# Replacements in a minibinder against a glyoxalase family protein

The target is a glyoxalase/bleomycin resistance/extradiol dioxygenase family protein from Alphaproteobacteria.

Target sequence: MTDQNKAKGVIPNLTMAGRAREAINLWSKAFGAEEVMAFEENGRIRHAELRINGGAVYLTDFSQEPMAAFQPTPSMAMHLEVPDGSDWMLRAKTGGCEVMTPWHQQFWGGFGRIVDPFGIIWNIASPKPN

Starting binder sequence: GLEDLKKVLKEFRGKVDKSFKKFLKAVLAAINGKPSDDDVKVTISPKGKTKANITRFIISFGDIYASIDPDTKKTWKKYKKKLEKLIAQ

Predicted complex (target, then binder):
Amino acid sequence: MTDQNKAKGVIPNLTMAGRAREAINLWSKAFGAEEVMAFEENGRIRHAELRINGGAVYLTDFSQEPMAAFQPTPSMAMHLEVPDGSDWMLRAKTGGCEVMTPWHQQFWGGFGRIVDPFGIIWNIASPKPN
Amino acid sequence: GLEDLKKVLKEFRGKVDKSFKKFLKAVLAAINGKPSDDDVKVTISPKGKTKANITRFIISFGDIYASIDPDTKKTWKKYKKKLEKLIAQ
């Protein structure tokens, strides 16, 4: 793409407390995550850029804050909009995620929630066409 | 072409601290298809191997690194401008 120096949207930048490589491997299996670039030092990820369902996600194993302070927050979820959410739920479960909210229909479309082994919550949604 | 990016990176490598130098060396190795040191590795996917993507990655890491290392902050500001010019043209 030729517009790489245009302003980007909001990009999740996740601190994985030493588990970033493990997370990349799991998300590749669970969500088809693609590792675009990664800088690794002594077995830890200094910075990595992923593509998941067309969106960018950044990762690091490093922080100036104590690693013990990094707990997943229930107030935040990674949201995936896909046309085939039931299949995505099965893929995520097979890839090592645990189902929090089973796949079900709401007035606006299909929805489910999963949590990965790192404690990150993922919404999977298949909105109805307008 | 990556030749103008490689030239800028080689210049920066000689003028930055040890940690940032390791990063730039690993980026150059990845661009040239050469092995990195055992303790430092940069991986670039085939789709990511463009001037724009590599430069953006360097800027992203440099911004993070400079935000936590005051000694790097002034030097990084100068080199970031040069990198931004590479992808603006």

All structures and effects on binding are computed predictions, not measurements.

## Trial 1: A52K and F57Y

Bearing A52K and F57Y, the binder is predicted to bind much less strongly than the baseline, the starting design. Binder Ala52 originally touches target Gln4, and Phe57 lies against target Met37, Ala38, Phe39, His47 and Glu49. The variant cannot be placed reliably. An added hydroxyl may fit poorly in that enclosed site, although the lysine could also be responsible.

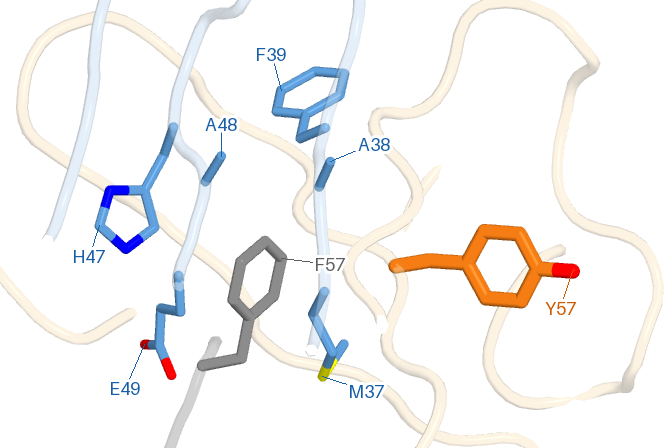
F57Y, laid onto the earlier design's pose near target Met37, Phe39 and His47, with the old side chain gray, the new one orange and target residues blue. In every panel, a dashed line is a polar contact in that particular model; the text counts only contacts that most of the models share.

## Trial 2: I44M and R56E

With I44M and R56E, predicted recognition continues essentially unaltered. Methionine preserves the binder's hydrophobic contact with target Met37. Glutamate gives up Arg56's hydrogen bonds to target Gln4 but removes a positive charge near target Lys8, effects that may offset each other.

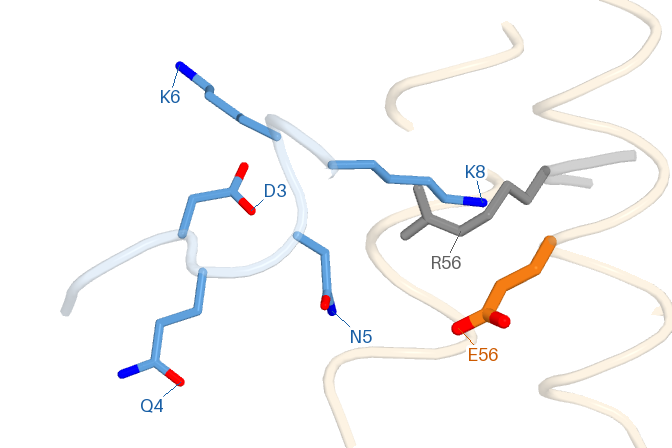
R56E near target Gln4 and Lys8.

## Trial 3: F23L and F61H

The binder with F23L and F61H falls far below the baseline in predicted binding. Both original phenylalanines contact target Phe39, and Phe61 also meets target His47. No dependable bound structure emerges, perhaps because a smaller residue and a more polar one disrupt this aromatic cluster.

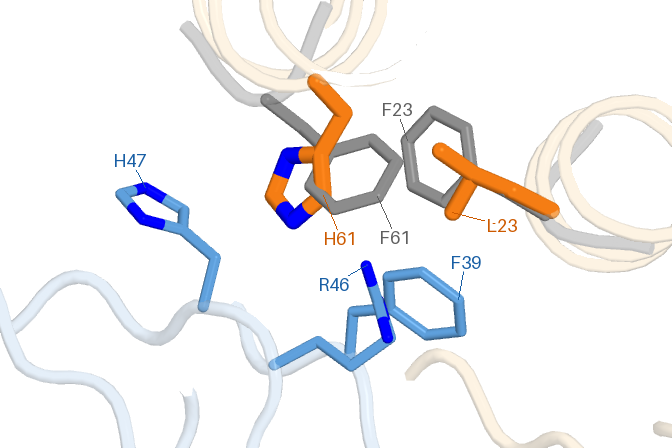
F61H and F23L beside target Phe39, Arg46 and His47.

## Trial 4: F23L and I64T

F23L and I64T leave the binder with much weaker predicted binding. Binder Ile64 originally just brushes target Asn13 and His47, and the variant's position is again uncertain. Two large losses now share F23L, which implicates the ring against target Phe39 without isolating it.

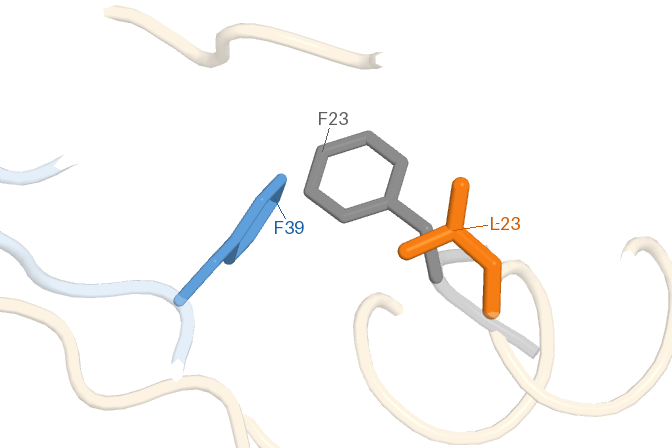
F23L beside target Phe39.

## Trial 5: S45Y and A88L

The modelled interface after S45Y and A88L is far less stable, with no clear binding arrangement. Binder Ser45 originally hydrogen-bonds to the backbone of target Val36, while Ala88 has no lasting target contact. A bulky tyrosine may sit poorly where the two backbones pair.

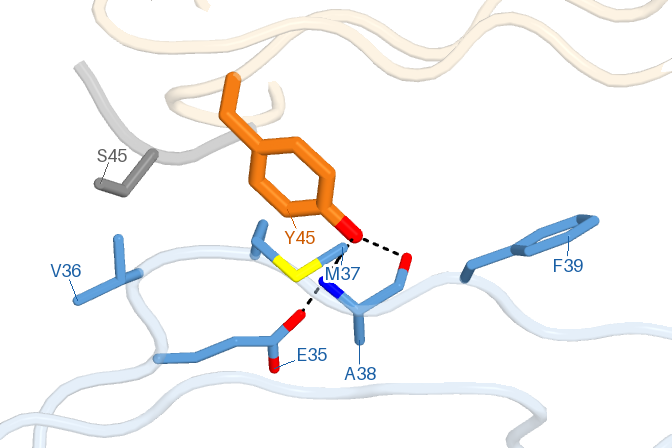
S45Y beside target Glu35, Val36 and Met37.

## Trial 6: K41L and F61S

Bearing K41L and F61S, the binder is expected to bind much less strongly, and its placement is unresolved. Binder Lys41 bonds to target Glu40 through its backbone, which leucine could also do. The likelier cause is serine, too small and polar to replace Phe61 against target Phe39 and His47.

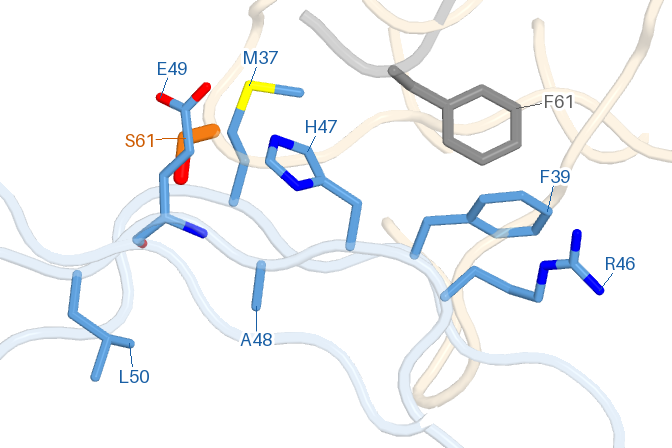
F61S, laid onto the earlier design's pose near target Phe39, Arg46 and His47.

## Trial 7: G48A and I87L

With G48A and I87L, predicted recognition improves. Binder Gly48 only grazes target Val36 and Met37, whereas alanine rests against Met37, although binder Ile54 loses its contact there. Position 87 remains marginal to target Asn5. The added methyl group may supply useful hydrophobic contact or stiffen the loop. Both replacements enter the baseline.

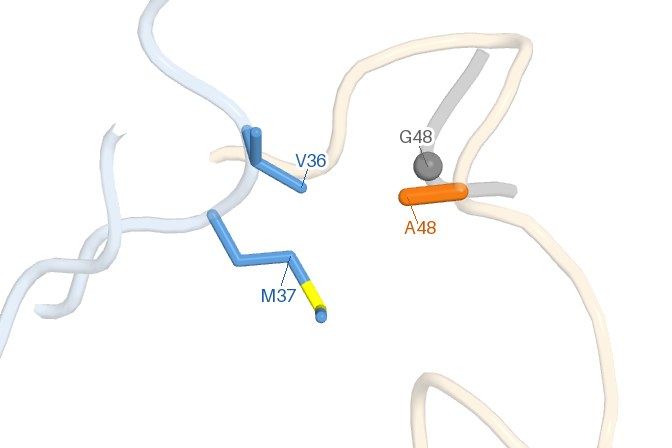
G48A beside target Val36 and Met37.

## Trial 8: V40A and S45A

The binder with V40A and S45A is predicted to outbind the baseline. Ala40 makes less contact than valine with target Phe39 and Glu41. Ala45 loses serine's side-chain hydrogen bond but keeps the backbone pairing with target Val36, and binder Ser60 gains a hydrogen bond to target His47. These contacts do not clearly explain the gain. Both replacements are carried forward.

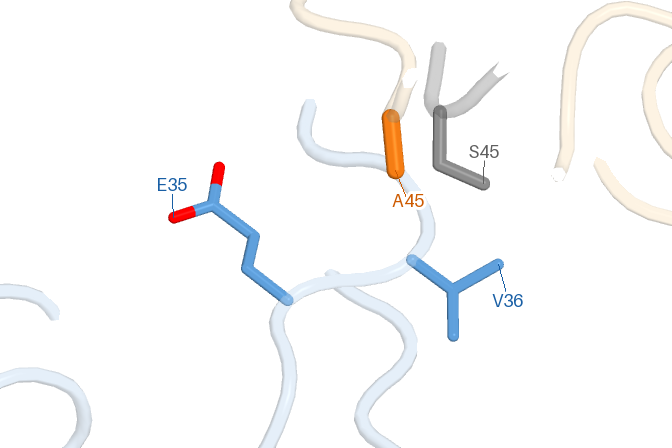
S45A beside target Glu35 and Val36.

## Trial 9: F23R and A48Q

F23R and A48Q leave the binder with far weaker computed binding and no well-defined position. Arginine puts a charge where Phe23 meets target Phe39, and glutamine enlarges a loop residue that skims target Val36. Either could contribute, but removing Phe23 again accompanies a loss.

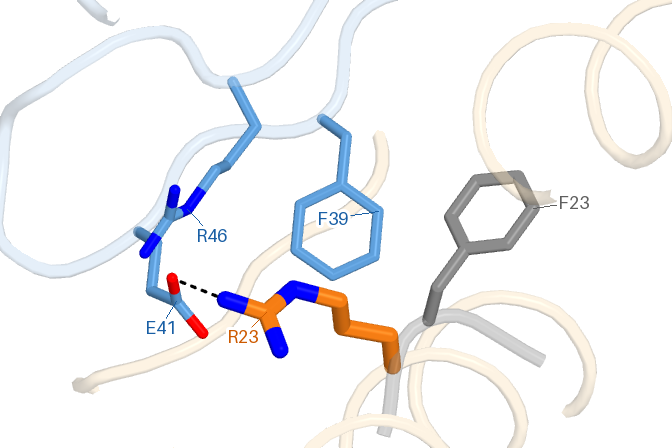
F23R near target Phe39, Glu41 and Arg46.

## Trial 10: N53K and E84I

The modelled interface after N53K and E84I is about as stable as before. Binder position 53 remains at the fringe of target Met37, and position 84 stays clear of the target, consistent with both being peripheral. The baseline is unchanged.

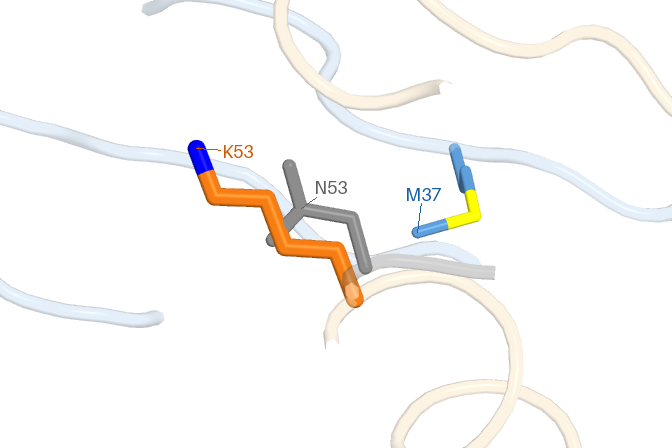
N53K near target Met37.

## Trial 11: F23A and S60G

Bearing F23A and S60G, the binder is predicted to bind less strongly. Ala23 still reaches target Phe39, but Gly60 loses the hydrogen bond to target His47, and binder Phe61 loses contact with target Arg46 and His47. Glycine may also loosen the helix. The loss is smaller than in the trials with leucine or arginine at 23, so side-chain size alone does not explain this position.

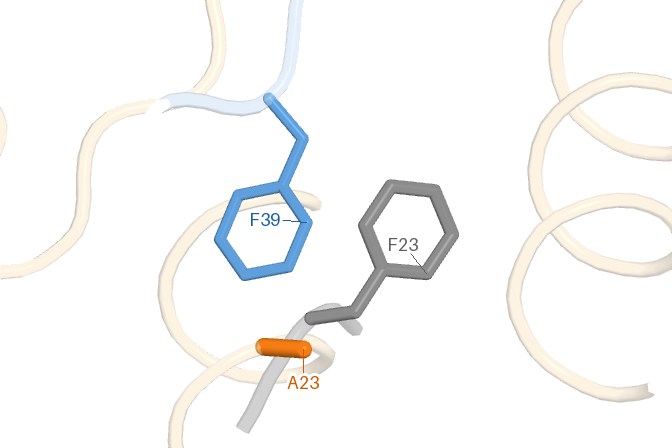
F23A beside target Phe39.

## Trial 12: K41V and N53Y

With K41V and N53Y, predicted recognition stays about level. Binder Val41 keeps the backbone hydrogen bond to target Glu40, suggesting that lysine is dispensable there. Tyr53 adds contact with target Val36, while binder Ser60 loses its hydrogen bond to target His47. Neither replacement is retained.

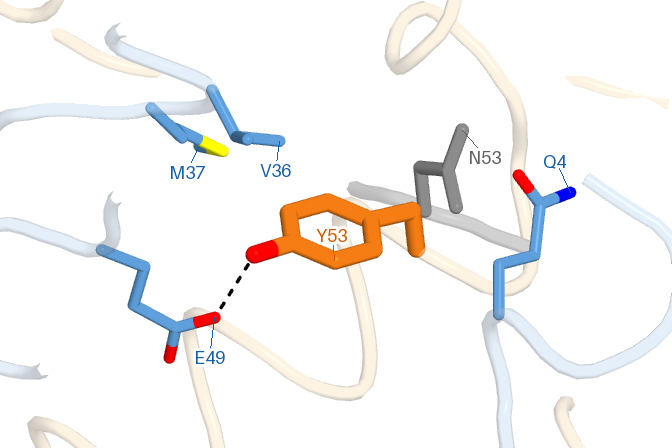
N53Y near target Val36 and Met37.

## Trial 13: A45F and I54L

The binder with A45F and I54L greatly underperforms the baseline in predicted binding. Phe45 keeps the backbone bond to target Val36 and adds contact with target Glu34, while position 54 remains in slight contact with target Met37. Binder Ser60's bond to target His47 disappears, but it also does so in trial 12 without penalty. The contacts leave the size of this loss unexplained.

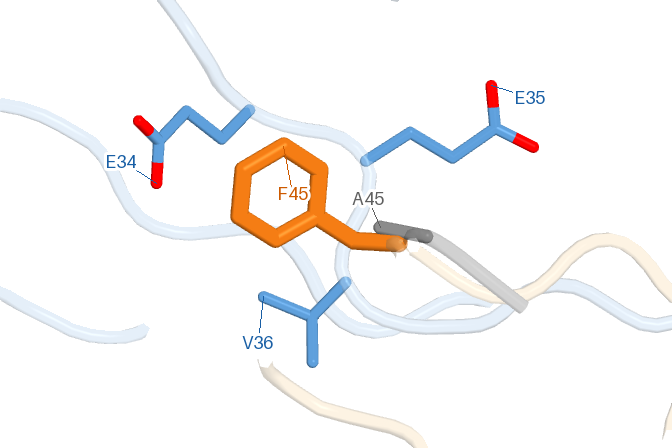
A45F beside target Glu34, Glu35 and Val36.

## Trial 14: F57L and E84N

F57L and E84N leave the binder with much weaker expected binding. Binder Phe57 spans target Met37, Ala38, Phe39 and His47, whereas leucine reaches only Met37. Binder Ile44, Ser60 and Ile68 also lose contacts. Position 84 remains away from the target, so the missing ring is the likelier cause. Together with trial 1, this suggests a site closely matched to phenylalanine.

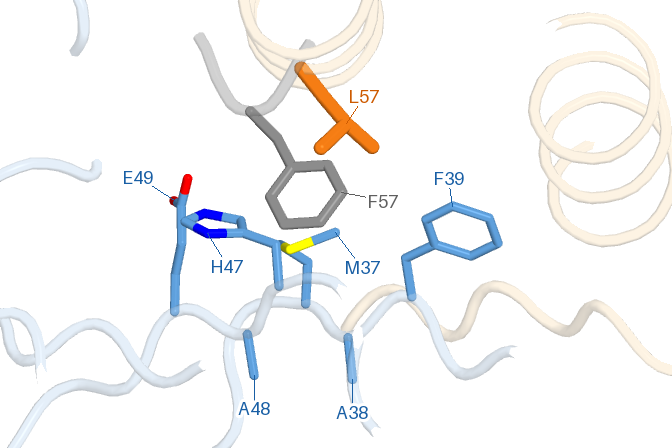
F57L beside target Met37, Ala38, Phe39 and His47.

## Trial 15: S19T and K47S

The modelled interface after S19T and K47S is more stable. Binder Ser19 makes no lasting contact, but threonine nestles against target Phe39 and Glu41 and hydrogen-bonds to target Glu41 and Arg46. Its methyl and hydroxyl groups appear to suit this partly aromatic, partly charged surface. Binder Ser47 only brushes target Glu34, and Thr43 gains contact with target Glu35. Both replacements join the baseline.

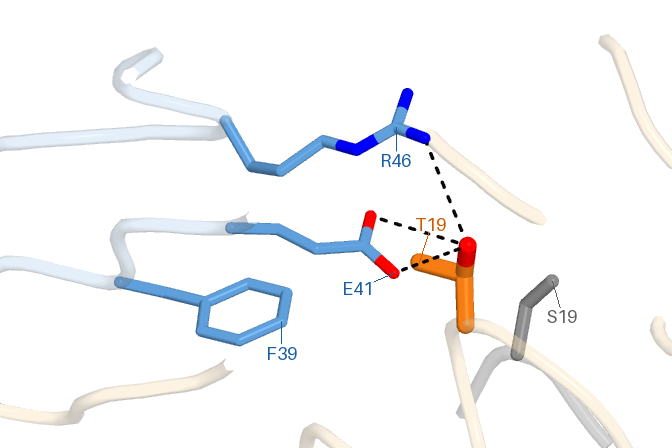
S19T beside target Phe39, Glu41 and Arg46.

## Trial 16: D39E and A45F

Bearing D39E and A45F, the binder is predicted to bind less strongly. Binder positions 39 and 45 keep their backbone bonds to target Asn42 and Val36, respectively, so the contacts offer no explanation. However, every variant with an aromatic residue at 45 has fared worse, suggesting a preference for a small side chain.

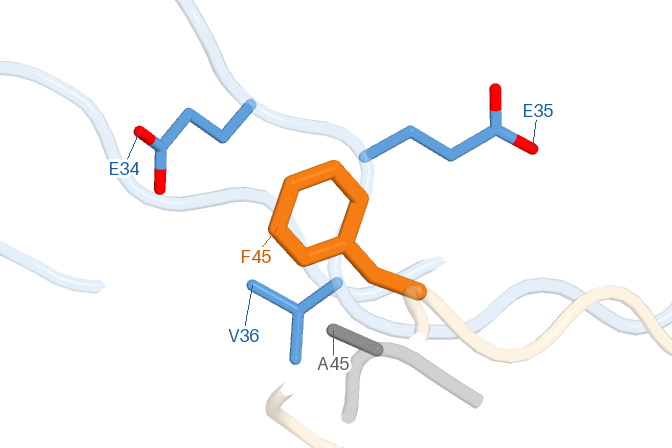
A45F near target Glu34, Glu35 and Val36.

## Trial 17: A40V and K41R

With A40V and K41R, predicted recognition deteriorates. Binder Val40 regains contact with target Phe39, and Arg41 forms a salt bridge with target Glu40 but approaches the like-charged target Arg21. Binder Thr19 loses its contacts with target Phe39 and Glu41. Crowding by valine or charge repulsion may outweigh the new salt bridge.

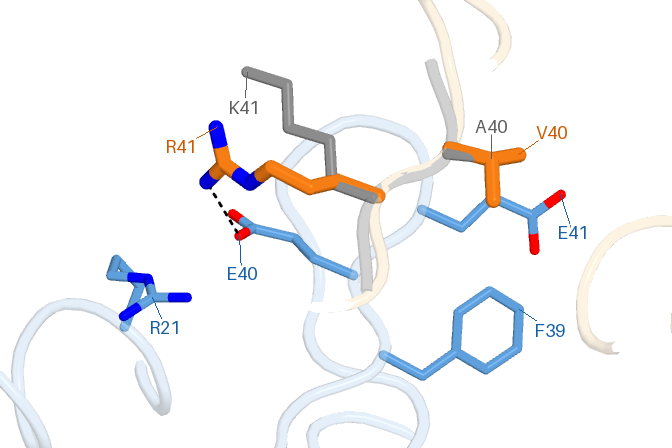
K41R and A40V near target Arg21, Phe39, Glu40 and Glu41.

## Trial 18: V42M and R56H

The binder with V42M and R56H roughly matches the baseline in predicted binding. Met42 keeps contact with target Phe39 and extends to target Met37, while binder Thr19 loses contact with Phe39. His56 trades arginine's salt bridge with target Glu49 for a hydrogen bond to target Gln4 and contact with target Lys8. These exchanges appear to balance, and the baseline stands.

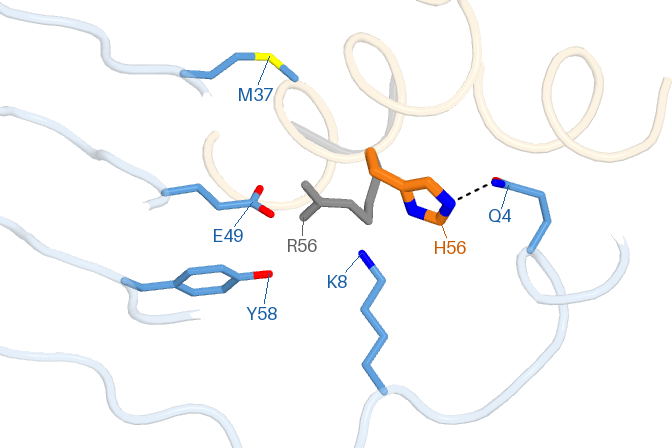
R56H near target Gln4, Lys8 and Glu49.

## Best design

The best design, from trial 15, carries S19T, V40A, S45A, K47S, G48A and I87L. Its predicted binding is far better than that of the starting design, and its interface is modelled with confidence.

Final binder sequence: GLEDLKKVLKEFRGKVDKTFKKFLKAVLAAINGKPSDDDAKVTIAPSAKTKANITRFIISFGDIYASIDPDTKKTWKKYKKKLEKLLAQ

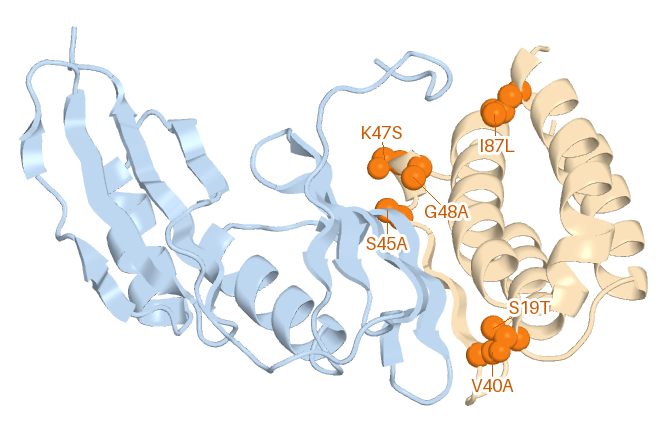
The whole final complex, with the target pale blue, the binder pale orange and side chains that differ from the start as orange spheres.

## What the target favors

The predictions favor a binder strand that pairs with the target's backbone, joining binder positions 39, 41, 43 and 45 to target Asn42, Glu40, Ala38 and Val36. Along this strand, hydrophobic side chains at 42 and 44 cover target Phe39 and Met37, and methionine is tolerated at either. Phenylalanines at binder positions 23, 57 and 61 surround the target surface formed by Met37, Phe39 and His47.

At the margins, the favored binder has small residues at 40, 45 and 48, and a threonine at 19 that bonds to target Glu41 and Arg46. Binder Lys22 and Arg56 form salt bridges with target Glu41 and Glu49, although position 56 tolerates other residues, as do 53 and 84.

Because replacements were made in pairs, individual assignments remain inferences. The predictions weigh against replacing any of the three phenylalanines, placing an aromatic residue at 45, or combining valine at 40 with arginine at 41.